Scientist: The target is acyl carrier protein from Streptococcus, which carries growing acyl chains during fatty acid synthesis. The site is a mostly helical surface with both acidic and hydrophobic side chains.

The target sequence is: MIFNKMAEVVRGQVKNPDLTLTTSMDIQKDLGLDSIELVELIIDLEEAFQLSIPDEDVEDLASLGELADYLNNRIN

The starting design, an 86-residue minibinder, is: SRSFENASLSTIKAFVKAGRRYAKKYFGVELKEVSDNFKITERDGKLIIDVRHEGHLLRLILDLKTMIVTVLFDGKVVDRFKLQVN

Predicted structure:
């Protein structure tokens, strides 16, 4: 559920809409996002989840699974 | 890769948020609604956001030395402010 909601936001940022998103994927390398696109993803996630994500928290997140776990912890 | 090595993540995030605010102010749209016409570049110590919509150009220029943003609409300066970064 958190992963699916996060994945919906991620698909809005990636150029390949057919890409299957998995928990082990690296946020930048496997999604093909540059630094600006990563920033746009973070802003979109903040809006979708109604929270603020400090930059230091973003620096510690490497995979989609880690991102989903982070978001779940912030909501619950 | 477009890492923009001369600017921190915090600076880029604040600058993109400013771009979104001005796109909404001048075009009445969210930036993601114009993403195919959105460009950001780095050159000569500056970050530049260009947003094209309905035949108009909104440009924001961040000077990384001063942290001052100059906002232009169709080439005319319409605002200038110091970027607030946490």
């Amino acid at each position: 559920m958190i992963f699916n909601k996060m994945a919906e936001v991620v698909r809005g940022q990636v150029k390949n809409p057919d890409l299957t998103l998995t928990t082990s994927m690296d946020i930048q390398k496997d999604l093909g996002l540059d630094s600006i696109e990563l920033v746009e993803l973070i802003i979109d996630l903040e809006e979708a989840f109604q929270l603020s994500i400090p930059d230091e928290d973003v620096e510690d997140l490497a995979s989609l699974g880690e991102l989903a776990d982070y978001l779940n912890n912030r909501i619950n | 890769s477009r890492s923009f090595e001369n600017a921190s993540l915090s600076t880029i995030k604040a600058f993109v948020k400013a771009g979104r605010r001005y796109a909404k102010k001048y075009f009445g749209v969210e930036l993601k609604e114009v993403s195919d016409n959105f460009k950001i570049t780095e050159r000569d110590g500056k970050l530049i956001i260009d947003v094209r919509h309905e035949g108009h150009l909104l440009r924001l220029i961040l000077d990384l030395k001063t942290m001052i943003v100059t906002v232009l609409f169709d080439g005319k300066v319409v605002d200038r402010f110091k970027l607030q970064v946490n």

Colleague: All the structures and outcomes here are computed, and none comes from an assay. Each step is compared with the baseline, meaning the best design up to that point.

Scientist: Does the S3F variant gain or lose affinity for the target?

Colleague: It gains a great deal of predicted affinity and becomes the baseline. Ser3, in the binder's opening loop, makes a backbone hydrogen bond to target Ser35. Phenylalanine instead rests against the target's Leu38, Val39 and Val58. Covering that hydrophobic patch probably drives the gain, although polar contacts shift elsewhere too.

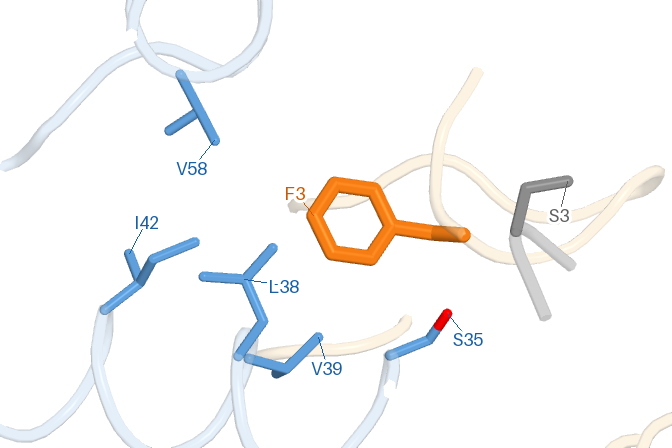
S3F, with the old binder laid onto the new pose, shows the old side chain in gray, the new in orange, and target residues including Leu38, Val39 and Val58 in blue. Throughout, dashed lines are the polar contacts of just the one model drawn; the text follows the consensus of the predictions, so the two can differ.

Scientist: After V16I, does binding go down?

Colleague: No, predicted binding stays about level, so the baseline stands. Val16, in the binder's first helix, touches target Val39 and Ile43. The slightly larger isoleucine also reaches target Glu40, with no evident benefit.

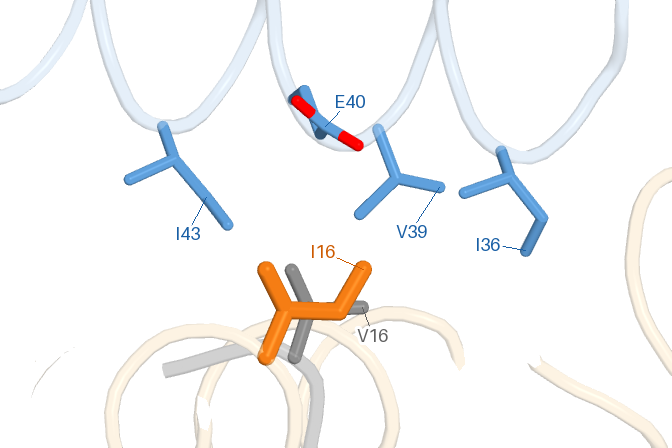
V16I is shown beside target Ile36, Val39, Glu40 and Ile43.

Scientist: Would S1N+K13M tighten or loosen the grip?

Colleague: Loosen it sharply, by prediction. Binder residue 1 only grazes target Glu59 either way. Lys13, in the binder's first helix, forms a salt bridge with target Glu46 and a hydrogen bond to the backbone of target Ile53. Methionine lies against target Ile42 and Ile43 but makes neither polar link. That is the likelier cause, though the mutations come together.

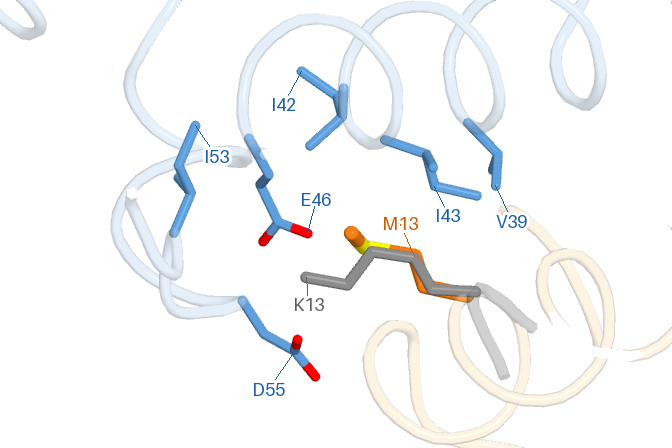
K13M is shown with target Ile42, Ile43, Glu46 and Ile53.

Scientist: Tell me plainly whether F38A+I40M helps or harms binding.

Colleague: It helps in the predictions, and both mutations are carried forward. They sit in the binder's first strand, facing target Ile36. Alanine gives up most of the phenylalanine's contact there, while methionine maintains the isoleucine's. Binder Arg2 also gains contacts with target Gln28, Val58 and Glu59. Less bulk and more flexibility may let the binder settle better, but neither mutation can be credited alone.

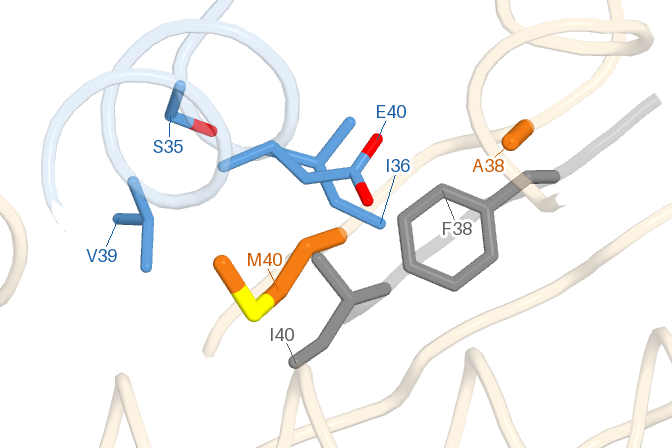
F38A+I40M is shown near target Ser35, Ile36, Val39 and Glu40.

Scientist: Does V16L gain or lose affinity?

Colleague: It loses predicted affinity. In this baseline, binder Val16 touches the target's Ile36, Val39, Glu40 and Ile43. Leucine drops the Ile36 contact, and binder Arg2 loses contacts with target Gln28 and Glu59. Leucine branches farther from the backbone, a shape that may fit less well here.

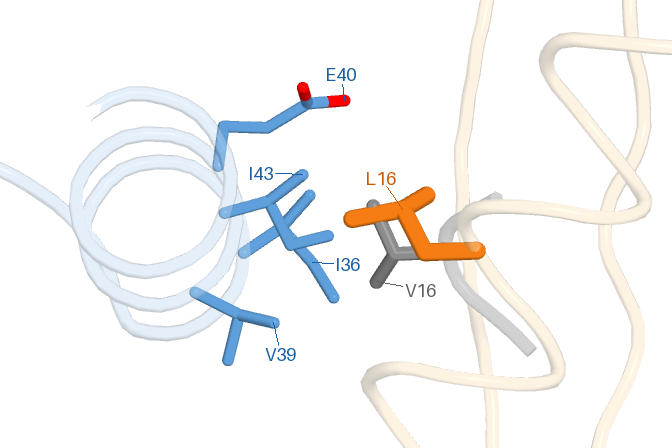
V16L is shown against target Ile36, Val39, Glu40 and Ile43.

Scientist: Does binding fall with K13I?

Colleague: Yes, computed binding falls steeply. Isoleucine still touches target Ile43, but the lysine's packing and salt bridge with target Glu46 disappear. Hydrophobic contact apparently cannot replace that charge pairing.

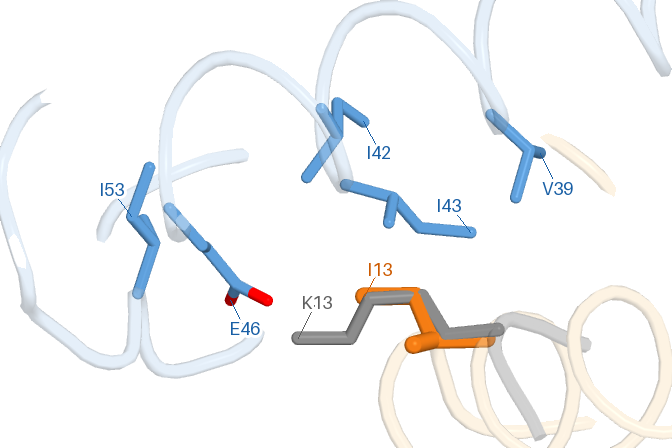
K13I is shown with target Ile43, Glu46 and Ile53.

Scientist: Would K13A tighten or loosen the hold?

Colleague: It is predicted to loosen it greatly. Alanine retains contact with target Ile43 but has neither the reach nor the charge for target Glu46. The binder's Phe3, Phe4 and Ser10 also lose contacts, suggesting that the disturbance spreads.

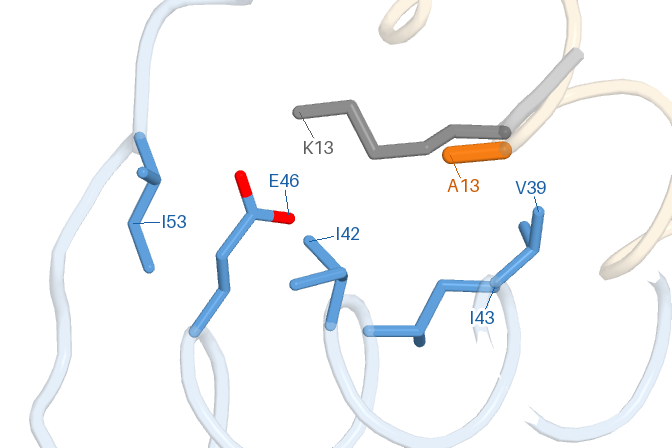
K13A is shown beside target Val39, Ile43 and Glu46.

Scientist: Does K13V+K32L help or harm?

Colleague: It harms predicted binding badly. Valine keeps target Ile43 but loses the bridge to target Glu46. Lys32, in a binder loop, pairs with target Asp44, whereas leucine touches target Gln13 instead. Both mutations remove positive charge facing an acidic surface, so both may contribute.

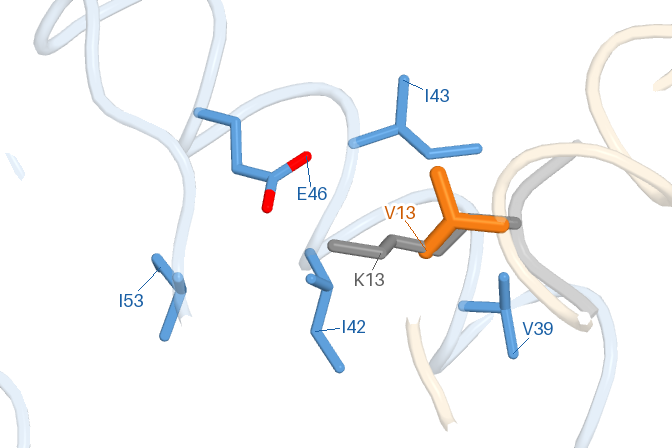
K13V is shown near target Ile42, Ile43 and Glu46.

Scientist: Tell me whether K17F gains or loses affinity.

Colleague: It loses affinity in the predictions. At this position in the binder's first helix, lysine and phenylalanine both lean on target Ile43, but with the ring present, binder Arg20 no longer does. Crowding or the lost positive charge could be responsible; the contacts don't settle which.

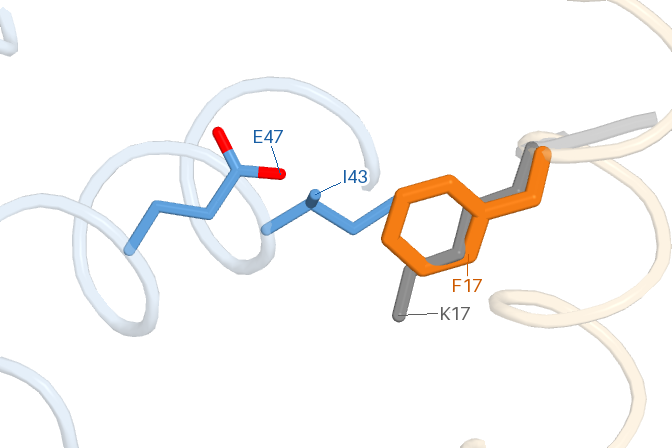
K17F is shown with target Ile43 and Glu47.

Scientist: After K13N, does binding go down?

Colleague: Yes, predicted binding drops a long way. Asparagine is short and neutral, so it presumably cannot reproduce lysine's reach across target Ile43 to Glu46. The modelled arrangement is too uncertain to describe its new contacts.

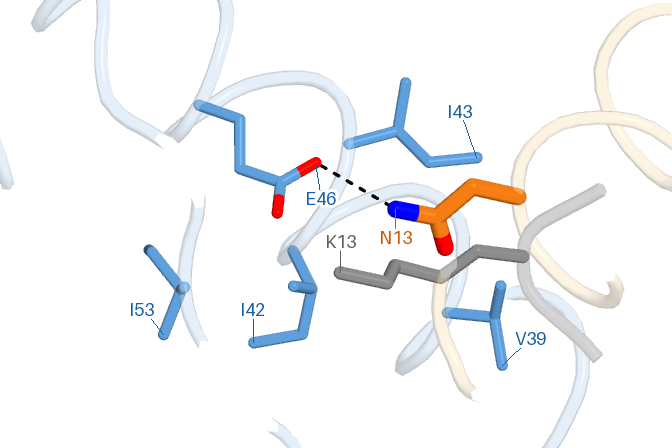
K13N is shown with target Val39, Ile43 and Glu46.

Scientist: Would I12Q tighten or loosen the grip?

Colleague: Tighten it, as modelled, and this becomes the baseline. Both side chains touch target Val39 from the binder's first helix. Binder Lys13 now reaches that valine too, while binder Arg2 loses contacts with target Val58 and Glu59. Glutamine may preserve the packing while offering water a polar tip, but the contacts don't clearly explain the gain.

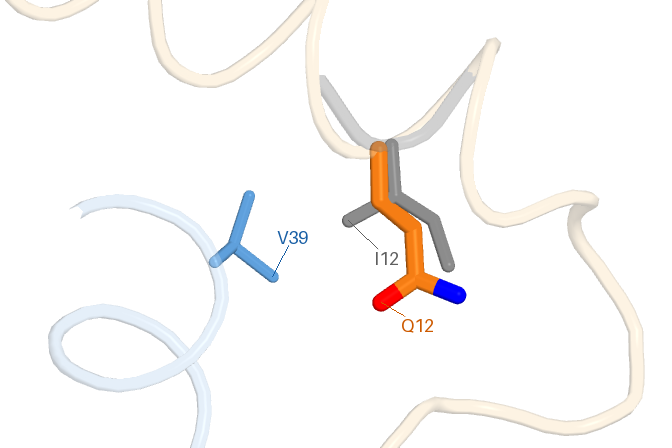
I12Q is shown beside target Val39.

Scientist: Plainly, does S1A+L9F help or harm?

Colleague: It harms computed binding. Binder residue 1 loses a faint touch on target Gln28. Leu9, in the binder's first helix, lies against target Asp55 and Val58 and makes a backbone hydrogen bond to that aspartate. Phenylalanine keeps Val58 but trades Asp55 for target Val39 and Ile42, and binder Gln12 loses its contact with Val39. The ring may displace its neighbors, though its effect isn't isolated.

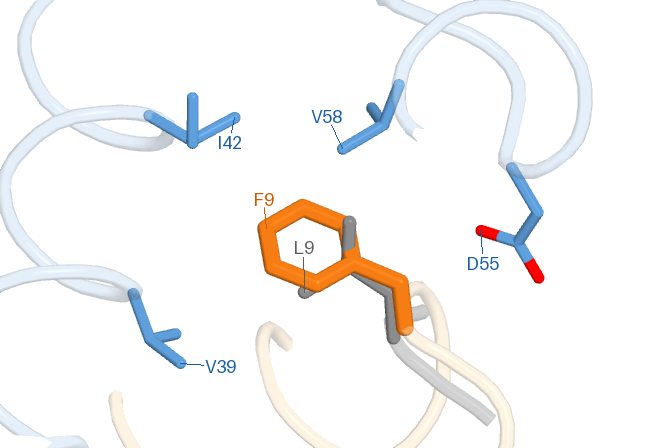
L9F is shown among target Val39, Ile42, Asp55 and Val58.

Scientist: Does R2H+S10H gain or lose affinity?

Colleague: It is expected to lose affinity. Binder Arg2 rests on target Gln28 and makes backbone hydrogen bonds to it and to target Ser35. Histidine replaces these with packing against target Ser35 and Leu38. In the binder's first helix, His10 keeps the backbone bond to target Asp55 but loses serine's side-chain bond. Either loss could matter.

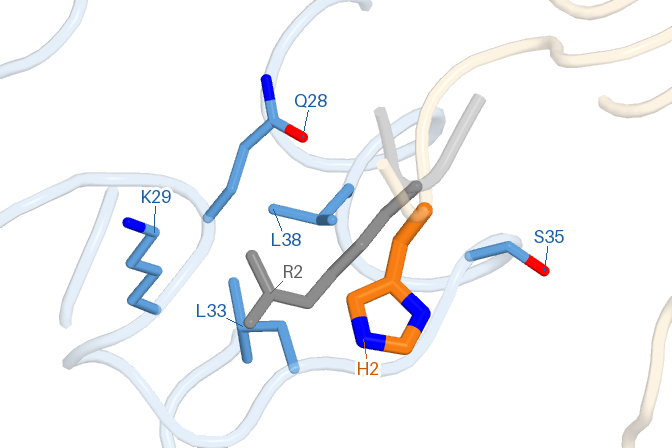
R2H is shown near target Gln28, Ser35 and Leu38.

Scientist: Does binding decline with S10Q+R20N?

Colleague: Yes, in the predictions. Binder Gln10 still hydrogen-bonds to target Asp55, but the backbone bond goes. Arg20, farther along the same helix, forms salt bridges with target Glu40 and Asp44 and touches target Ile43. Asparagine manages only a hydrogen bond to Glu40. Losing those bridges is a plausible cause, but it can't be separated from S10Q.

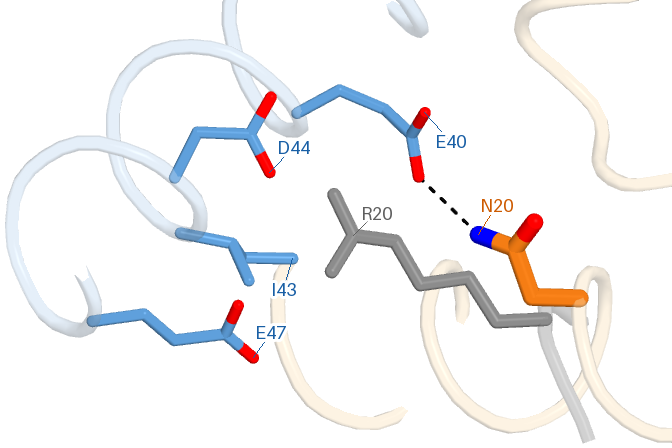
R20N is shown with target Glu40, Ile43, Asp44 and Glu47.

Scientist: Would K13H+L31Y tighten or loosen the hold?

Colleague: The modelled hold is far looser. Histidine touches target Ile43 and hydrogen-bonds to target Glu46, yet lacks the salt bridge and the bond to the target's Ile53 backbone. At binder loop position 31, leucine and tyrosine both contact target Glu40. This suggests that a shorter, mostly neutral histidine is a poor substitute for lysine, though tyrosine may contribute.

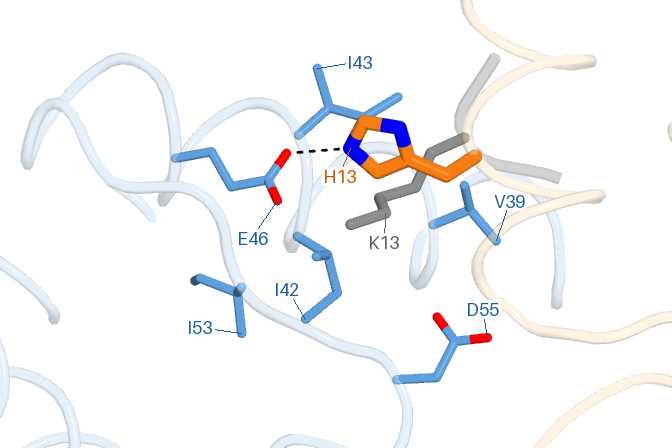
K13H is shown beside target Ile43, Glu46 and Ile53.

Scientist: Tell me whether K13T helps or harms binding.

Colleague: It harms predicted binding severely. Threonine nestles against target Val39, Ile42 and Ile43, but loses lysine's links to target Glu46 and Ile53. Again, packing seems unable to compensate.

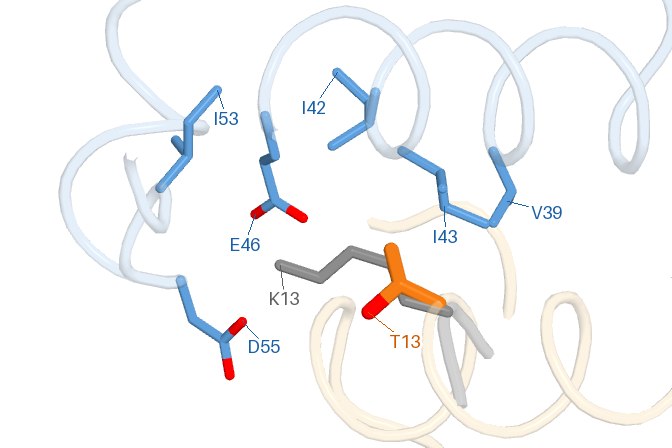
K13T is shown among target Val39, Ile42, Ile43 and Glu46.

Scientist: Does F3L+L31V gain or lose affinity?

Colleague: It loses computed affinity. Binder Leu3 keeps target Leu38 and Val39 but misses Val58, which phenylalanine reaches. Binder Val31 only brushes target Glu40, where leucine sits against it. Both loop side chains shrink, so reduced coverage at either could explain the loss.

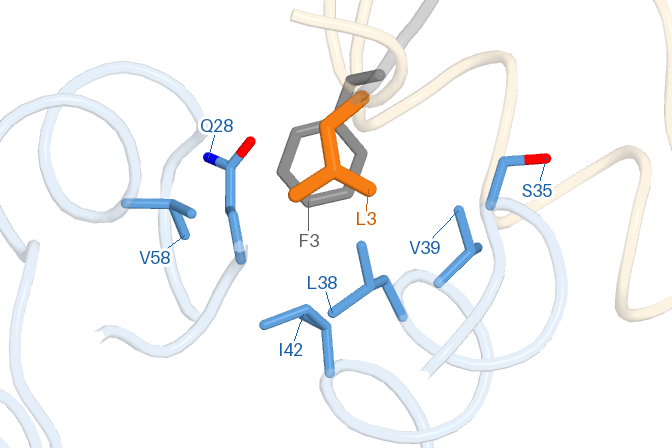
F3L is shown with target Leu38, Val39 and Val58.

Scientist: Which design comes out best overall?

Colleague: The one carrying S3F+I12Q+F38A+I40M, which is predicted to bind far better than the start.

Its sequence is: SRFFENASLSTQKAFVKAGRRYAKKYFGVELKEVSDNAKMTERDGKLIIDVRHEGHLLRLILDLKTMIVTVLFDGKVVDRFKLQVN

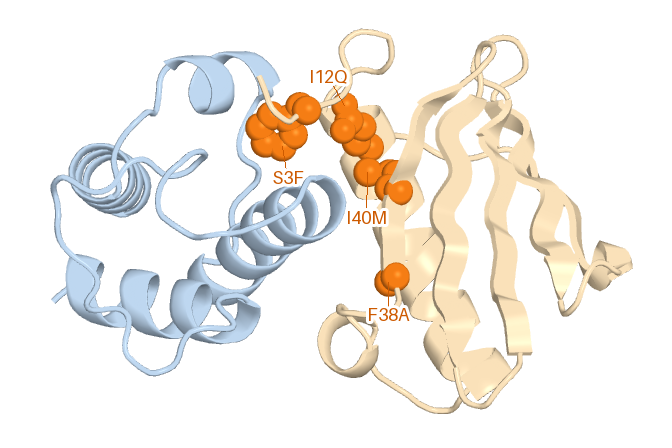
The whole final complex shows the target in pale blue and the binder in pale orange, with the side chains changed by S3F+I12Q+F38A+I40M as orange spheres.

Scientist: So what does this target want from a binder?

Colleague: The predictions favor covering its hydrophobic patch while reaching the surrounding acids with long, positive side chains. The clearest preferences are an aromatic ring at binder position 3, over target Leu38, Val39 and Val58, and lysine at binder position 13, reaching target Glu46 and the Ile53 backbone. Every variant replacing that lysine fares far worse.

Along the binder's first helix, they favor valine or isoleucine over leucine at 16, glutamine over isoleucine at 12, and lysine over phenylalanine at 17. Near target Ile36, they favor binder Ala38 and Met40 as a pair.

With less certainty, because the evidence comes from combined mutations, they favor keeping binder Arg2 near target Gln28 and Ser35, binder Leu9 and Ser10 against target Asp55, and binder Arg20, Leu31 and Lys32 around target Glu40 and Asp44. Above all, they argue against giving up a salt bridge for extra packing or a neutral hydrogen bond.